Interviewer: The binder covers a surface of excisionase where helices bearing several charged residues lie beside strands and loops. The binder is a nanobody, and both chains are numbered sequentially, without an antibody scheme.

The target is: MIEEAFDAFARSVAAHVACEISPCPVYLAPDRFVTIKLHAAVSGYSEAAIRSKIKEGVWSEGREYVRAPDGHVFIDREGVQRWLVRGS

The starting design is: QVQLVESGGGLVQAGGSLRLSCAASGFTLSDASVNWFRRAPGKEREFVAAIYEGGGRTFYTDSVQGRFTISRDHAKNTVSLQMNSLRPEDTAVYYCAAYIEIDDELYSYWGQGTRVTVSA

Predicted starting complex, target first:
């Protein structure tokens, strides 16, 4: 009786500690529309390079990026892919 | 409330000049990169000119290089596009757009446009 309660308590403590000290896995699945930060993380361009392409008109709204209703810029990954393969 | 308003459009003969203005309310344009775009009837919107936040760097599409000048007036909180030696192919609705960085995120705001018609 007492041994069983103590053993159950010990397992509960061990499970709680293991969760707190182990990193939980994080899975990222890129969407079509991503923030500049996420696009930089998956594309090899720096955030500054991405911002410059937008500010200098190399990337255009409706082609390589879109605006959310609040004005927040999101990269259209499909639009960027079309831009990357556009050759002479 | 962020608002951009373009002005200065109108009808002008080829070879003439127009000065467009983009005025902001709700934020300071000196903190923003500002672009001019245009859309001709039946065509896609195209980049015309840009001026970087922090003052001096400018960029132009090839077809307007040397004819158009983008400039900033900090006191008036405006950005202007001086358009010289206008041609009929410059006929379009001209839009200004501002790009603002807030907490490492980029935001874009657009005006409703001003019409420019260049007659032959």

How should I read the outcomes?

Designer: Every verdict on binding is a prediction from a modelled interface, so structures and outcomes alike are computed, not measured.

Interviewer: In the binder's CDR3, Y107 lies against target D70, G71 and H72. What's the predicted effect of Y107Q on binding?

Designer: Negative, and strongly so. The candidate has no reliable modelled pose, so I can't describe its contacts. Losing the ring's broad surface is a plausible cause. Tyrosine stays.

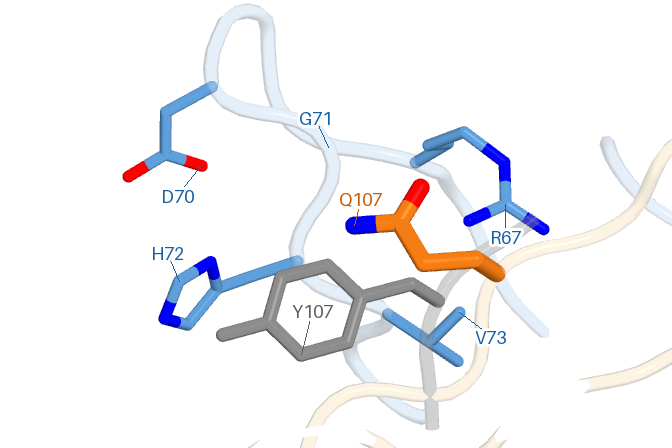
Y107Q near target D70, G71 and H72, with the old side chain gray, the new one orange and target residues blue. Throughout, dashed lines are the polar contacts of just the one model drawn; the text goes by what most predictions agree on, which may be fewer bonds.

Interviewer: Binder D104, also in CDR3, hydrogen bonds through its backbone to target R51. Characterise the effect of D104Q.

Designer: Favourable: predicted binding improves greatly, making this the best design so far. Glutamine keeps the backbone bond and meets target E47. Nearby, binder D103 bonds to target K37, and binder E105 gains target T35 and I36 while losing its bond to H72. Removing a negative charge near E47 probably helps the loop settle.

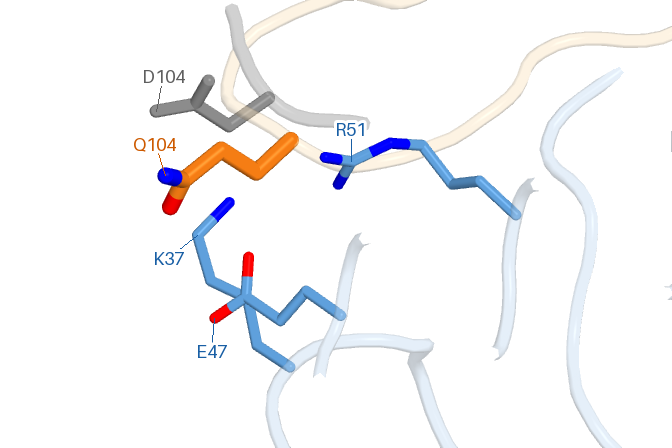
D104Q with target K37, E47 and R51.

Interviewer: In CDR2, binder Y52 rests on target K55 and E56 and hydrogen bonds to E56. What verdict would you give Y52Q?

Designer: Favourable; computed binding goes up, and the substitution is carried forward. Glutamine only grazes those residues. Binder E105 regains its bond to target H72, while binder W110 loses target E61 and R67. These contacts don't readily explain the gain.

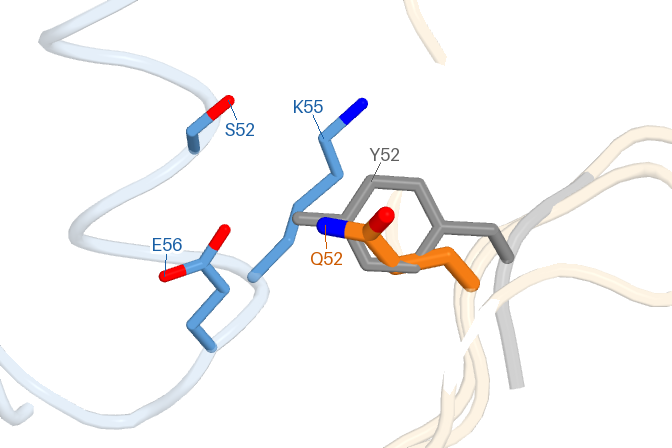
Y52Q with target S52, K55 and E56.

Interviewer: Binder L106 in CDR3 sits among target I36, R51, I54 and V73, pairing backbones with V73. What's the verdict on L106M?

Designer: Unfavourable, with much weaker predicted binding. Methionine keeps those contacts and adds target K55, though binder E105 loses its salt bridge to target K37. Branched leucine may fit this largely hydrophobic patch better than a longer, more flexible chain, and it stays.

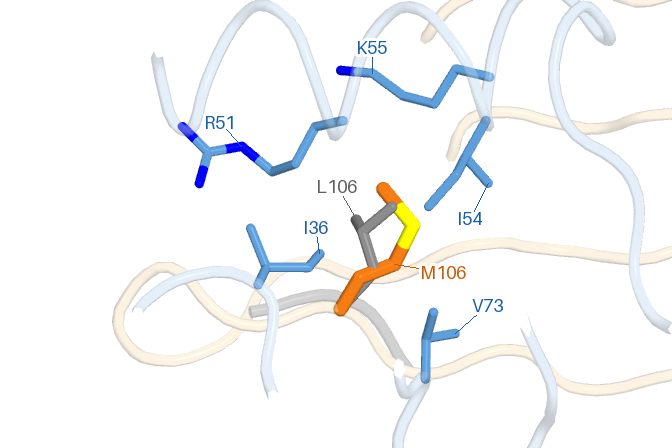
L106M among target I36, R51, I54, K55 and V73.

Interviewer: Binder S108 in CDR3 uses its backbone to bond with target R67 and G71. Does S108H tend to improve or spoil binding?

Designer: It's predicted to spoil it badly, so serine remains. Histidine keeps the G71 bond and presses against target E61, Y65 and R67, while the binder's framework R45 loses its salt bridge to E61. I infer that bulk here disturbs the neighbouring contacts.

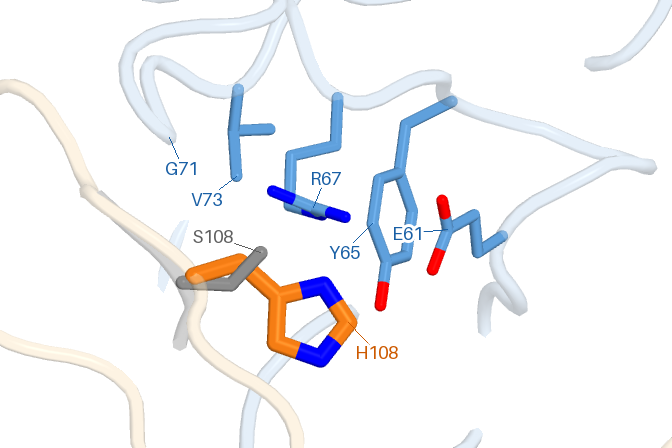
S108H with target E61, Y65, R67 and G71.

Interviewer: In the best design so far, binder Y107 contacts target G71 and H72. What's the effect of Y107N?

Designer: Negative, by a wide predicted margin. Asparagine touches G71 but loses H72, and binder E105 also loses its bond to H72. A short amide probably can't cover that histidine as a ring does.

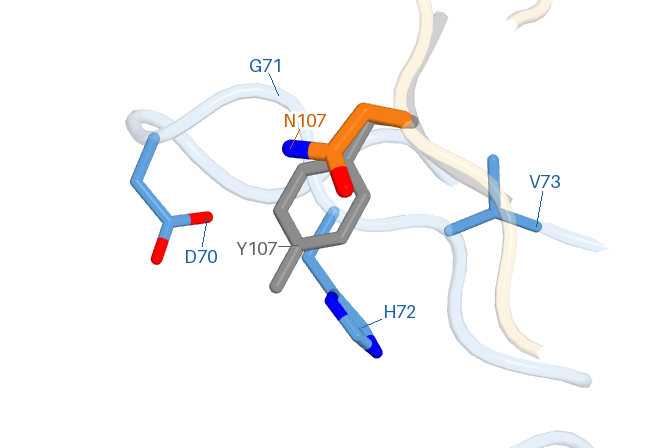
Y107N with target D70, G71, H72 and V73.

Interviewer: How would you characterise Y107G, which removes the side chain lying on target G71 and H72?

Designer: Unfavourable: modelled binding suffers greatly. Glycine hardly reaches target G71, H72 or V73, and contacts from binder E101, D103 and Q104 to the target's helices drop away. The tyrosine may steady the wider loop, and it is retained.

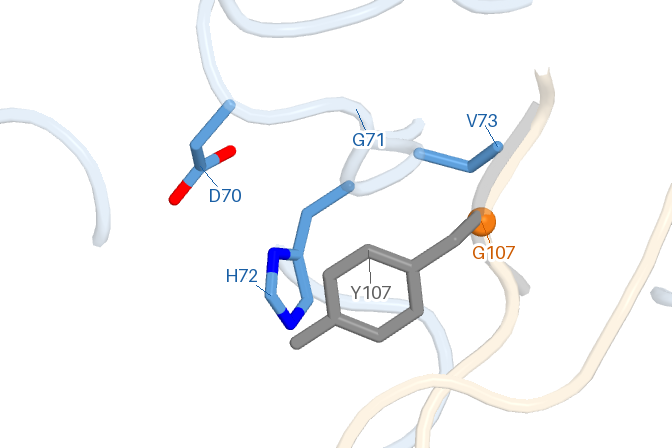
Y107G with target D70, G71, H72 and V73.

Interviewer: Binder Y99 in CDR3 leans on target I54 and Y65 and hydrogen bonds to Y65. What verdict would you give Y99H?

Designer: Unfavourable; expected binding goes far down, so Y99 stays. Histidine touches target I54 and K55 but loses Y65, and contacts shift elsewhere in CDR3. Tyrosine's length and hydroxyl probably let it bridge I54 and Y65.

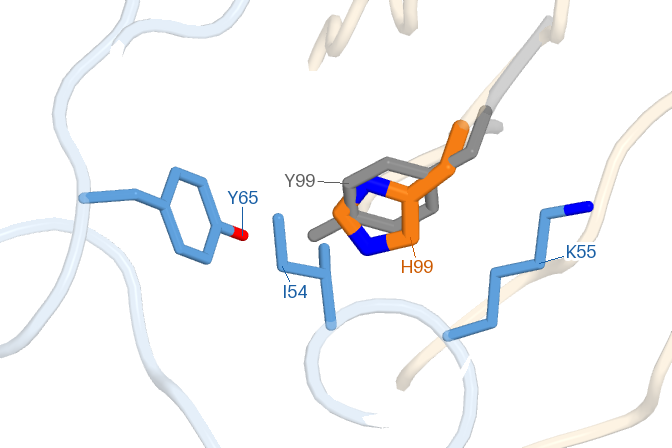
Y99H with target I54, K55 and Y65.

Interviewer: Binder E105 in CDR3 touches target T35, I36 and H72. It hydrogen bonds to H72 and the backbones of I36 and K37, and forms a salt bridge with K37. What's the verdict on E105N?

Designer: Unfavourable, with far weaker computed binding. Asparagine holds only H72, while binder D103 loses its bond to target K37 and binder Q104 leaves target E47. Glutamate stays, apparently supplying both the reach and the charge this site needs.

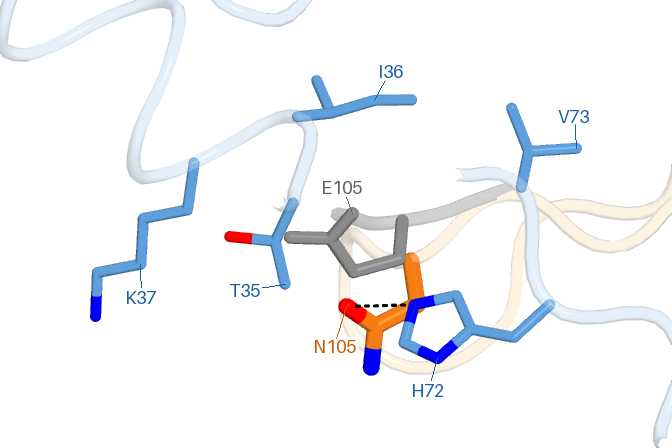
E105N with target T35, I36, K37 and H72.

Interviewer: Would Y107P, replacing the binder's ring against target G71 and H72, tend to improve or spoil binding?

Designer: It's expected to spoil it severely, and is set aside. No dependable pose emerges. Proline removes the aromatic surface and restricts the backbone, which might disrupt the pairing of binder L106 and S108 with the target strand.

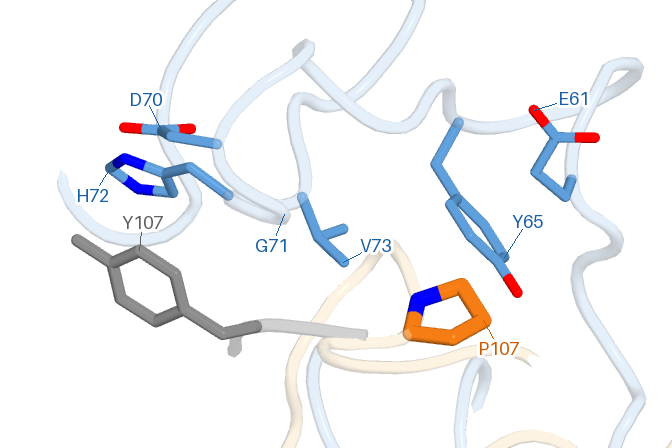
Y107P laid onto the earlier design's pose, with target D70, G71, H72 and V73.

Interviewer: In CDR3, binder E101 lies against target R51 in a salt bridge, and binder D103 bonds through its backbone to target K37. What's the effect of E101D/D103G?

Designer: Negative, with a large predicted loss, so neither is kept. D101 forms salt bridges with target R51 and K55, but G103 has no lasting contact. Binder Q104 loses target E47, and binder E105 loses target T35 and its bond to I36. The loop may shift or loosen, though I can't blame either substitution alone.

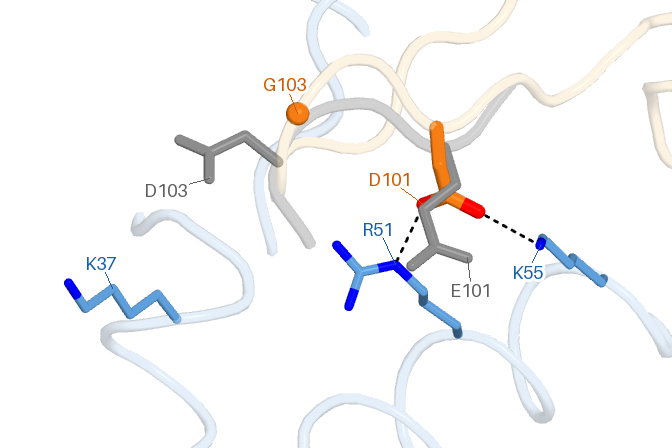
E101D/D103G with target K37, R51 and K55.

Interviewer: Binder I100 in CDR3 has no consistent target contact. Binder Q104 touches target K37 and E47 and bonds to R51 through both backbone and side chain. Characterise I100E/Q104G.

Designer: Favourable: predicted binding improves, and this becomes the best design so far. E100 also makes no consistent contact, G104 keeps only the backbone bond to R51, and binder Q52 now touches target K55 and bonds to its backbone. Glutamine's side chain contacts thus look dispensable here. Glycine, like glutamine, avoids a negative charge near E47, but neither substitution can take the credit alone.

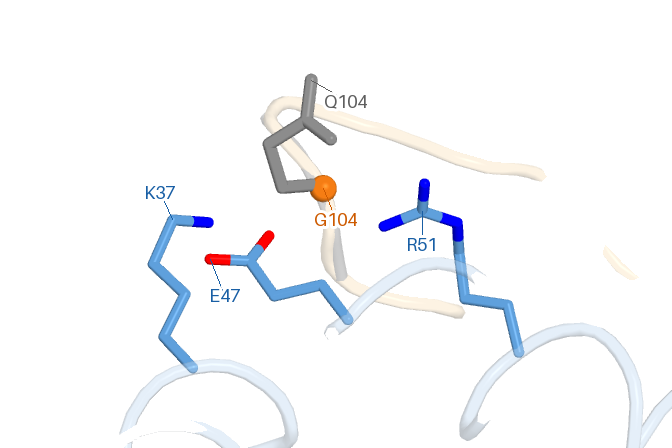
Q104G with target K37, E47 and R51.

Interviewer: In that design, binder Y107 still covers target G71 and H72. What verdict would you give Y107S?

Designer: Unfavourable; modelled binding goes down. Serine just brushes both, binder E105 loses its salt bridge to target K37, and binder L106 leaves target K55. A hydroxyl without the ring seems insufficient, so tyrosine remains.

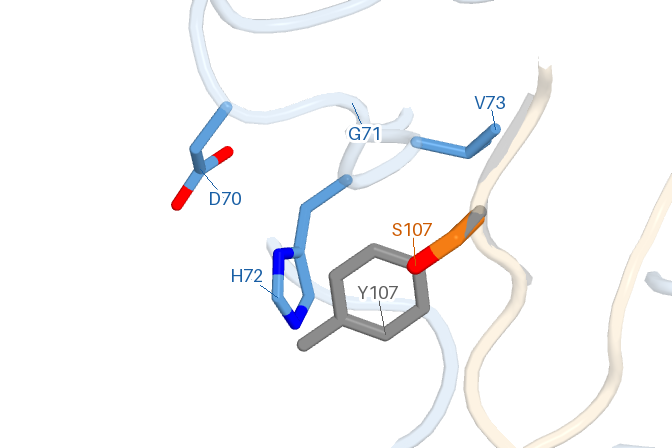
Y107S with target D70, G71, H72 and V73.

Interviewer: Binder E105 spans target T35, I36, K37 and H72, including that salt bridge. What's the verdict on E105D?

Designer: Unfavourable, with weaker predicted binding. Aspartate bonds to H72 and the I36 backbone but loses T35 and K37. Since the charge is unchanged, the shorter reach is the likely cause. Glutamate is kept.

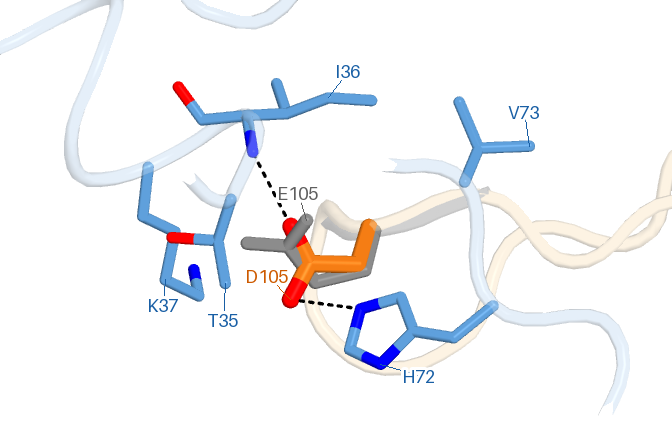
E105D with target T35, I36, K37 and H72.

Interviewer: E105P/Y107F replaces that same glutamate along with the tyrosine on target G71 and H72. Does it tend to improve or spoil binding?

Designer: It's predicted to spoil it greatly, and neither is carried forward. F107 keeps the ring contacts, P105 touches only H72, and binder Q52 and E101 lose interactions with target K55. Losing glutamate's polar network is a plausible cause, but phenylalanine's own effect isn't isolated.

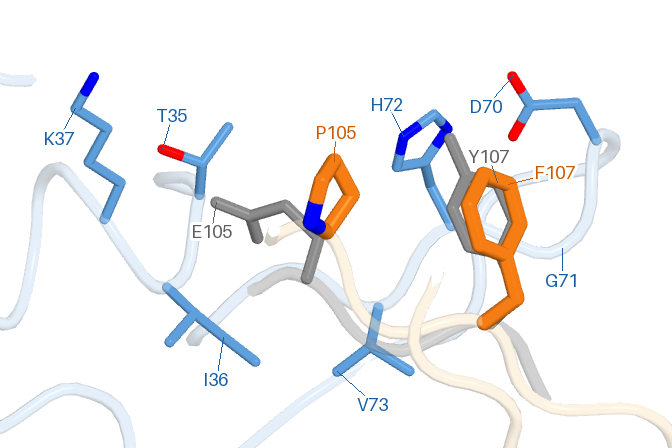
E105P/Y107F with target T35, I36, K37, G71 and H72.

Interviewer: Binder A50 in CDR2 lies at the edge of contact with target K55 and E56. What's the effect of A50D?

Designer: Negative: computed binding is far weaker, so alanine stays. Aspartate finds no stable target partner. Binder N35 moves its bond from the backbone of target I54 to K55, and framework F37 and F47 of the binder lose target S60 and G57. An unpaired charge near E56 may unsettle this face.

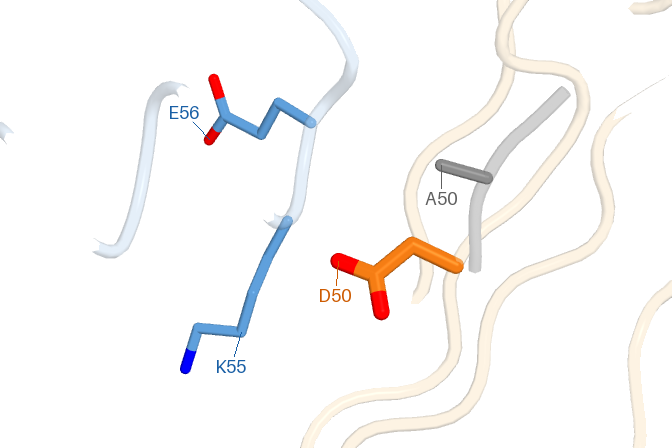
A50D with target K55 and E56.

Interviewer: Which candidate ranks best overall?

Designer: The one carrying Y52Q/I100E/D104G relative to the start. Its predicted binding is far better than the starting design's, and its interface is modelled with confidence.

Its sequence is: QVQLVESGGGLVQAGGSLRLSCAASGFTLSDASVNWFRRAPGKEREFVAAIQEGGGRTFYTDSVQGRFTISRDHAKNTVSLQMNSLRPEDTAVYYCAAYEEIDGELYSYWGQGTRVTVSA

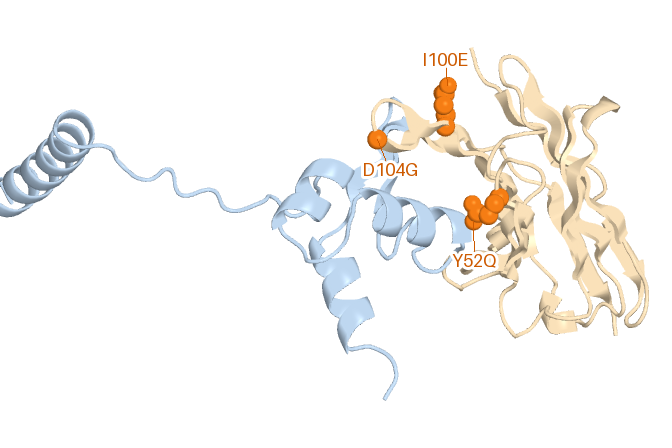
The whole final complex, with the target pale blue, the binder pale orange and side chains that differ from the start as orange spheres.

Interviewer: What does this target want from a binder?

Designer: The predictions favour a CDR3 whose backbone pairs with target G71 and V73, supported by well-fitted side chains. They favour tyrosine at binder position 99 to reach target Y65, glutamate at 105 to reach target I36 and K37, leucine at 106 for the hydrophobic patch, and tyrosine at 107 over target G71 and H72. Around these, binder E53 and E101 pair with target K55, E101 also with R51, and framework E44 and R45 with target R63 and E61.

They also favour an uncharged residue at binder position 104, glutamine over tyrosine at 52, and the small residues at 50 and 108. Glutamate at 100 is supported only together with glycine at 104. They argue against aspartate at 50 or 104, shortening 99 or 105, methionine at 106, removing the ring at 107 and adding bulk at 108, even when the replacement touches more of the target.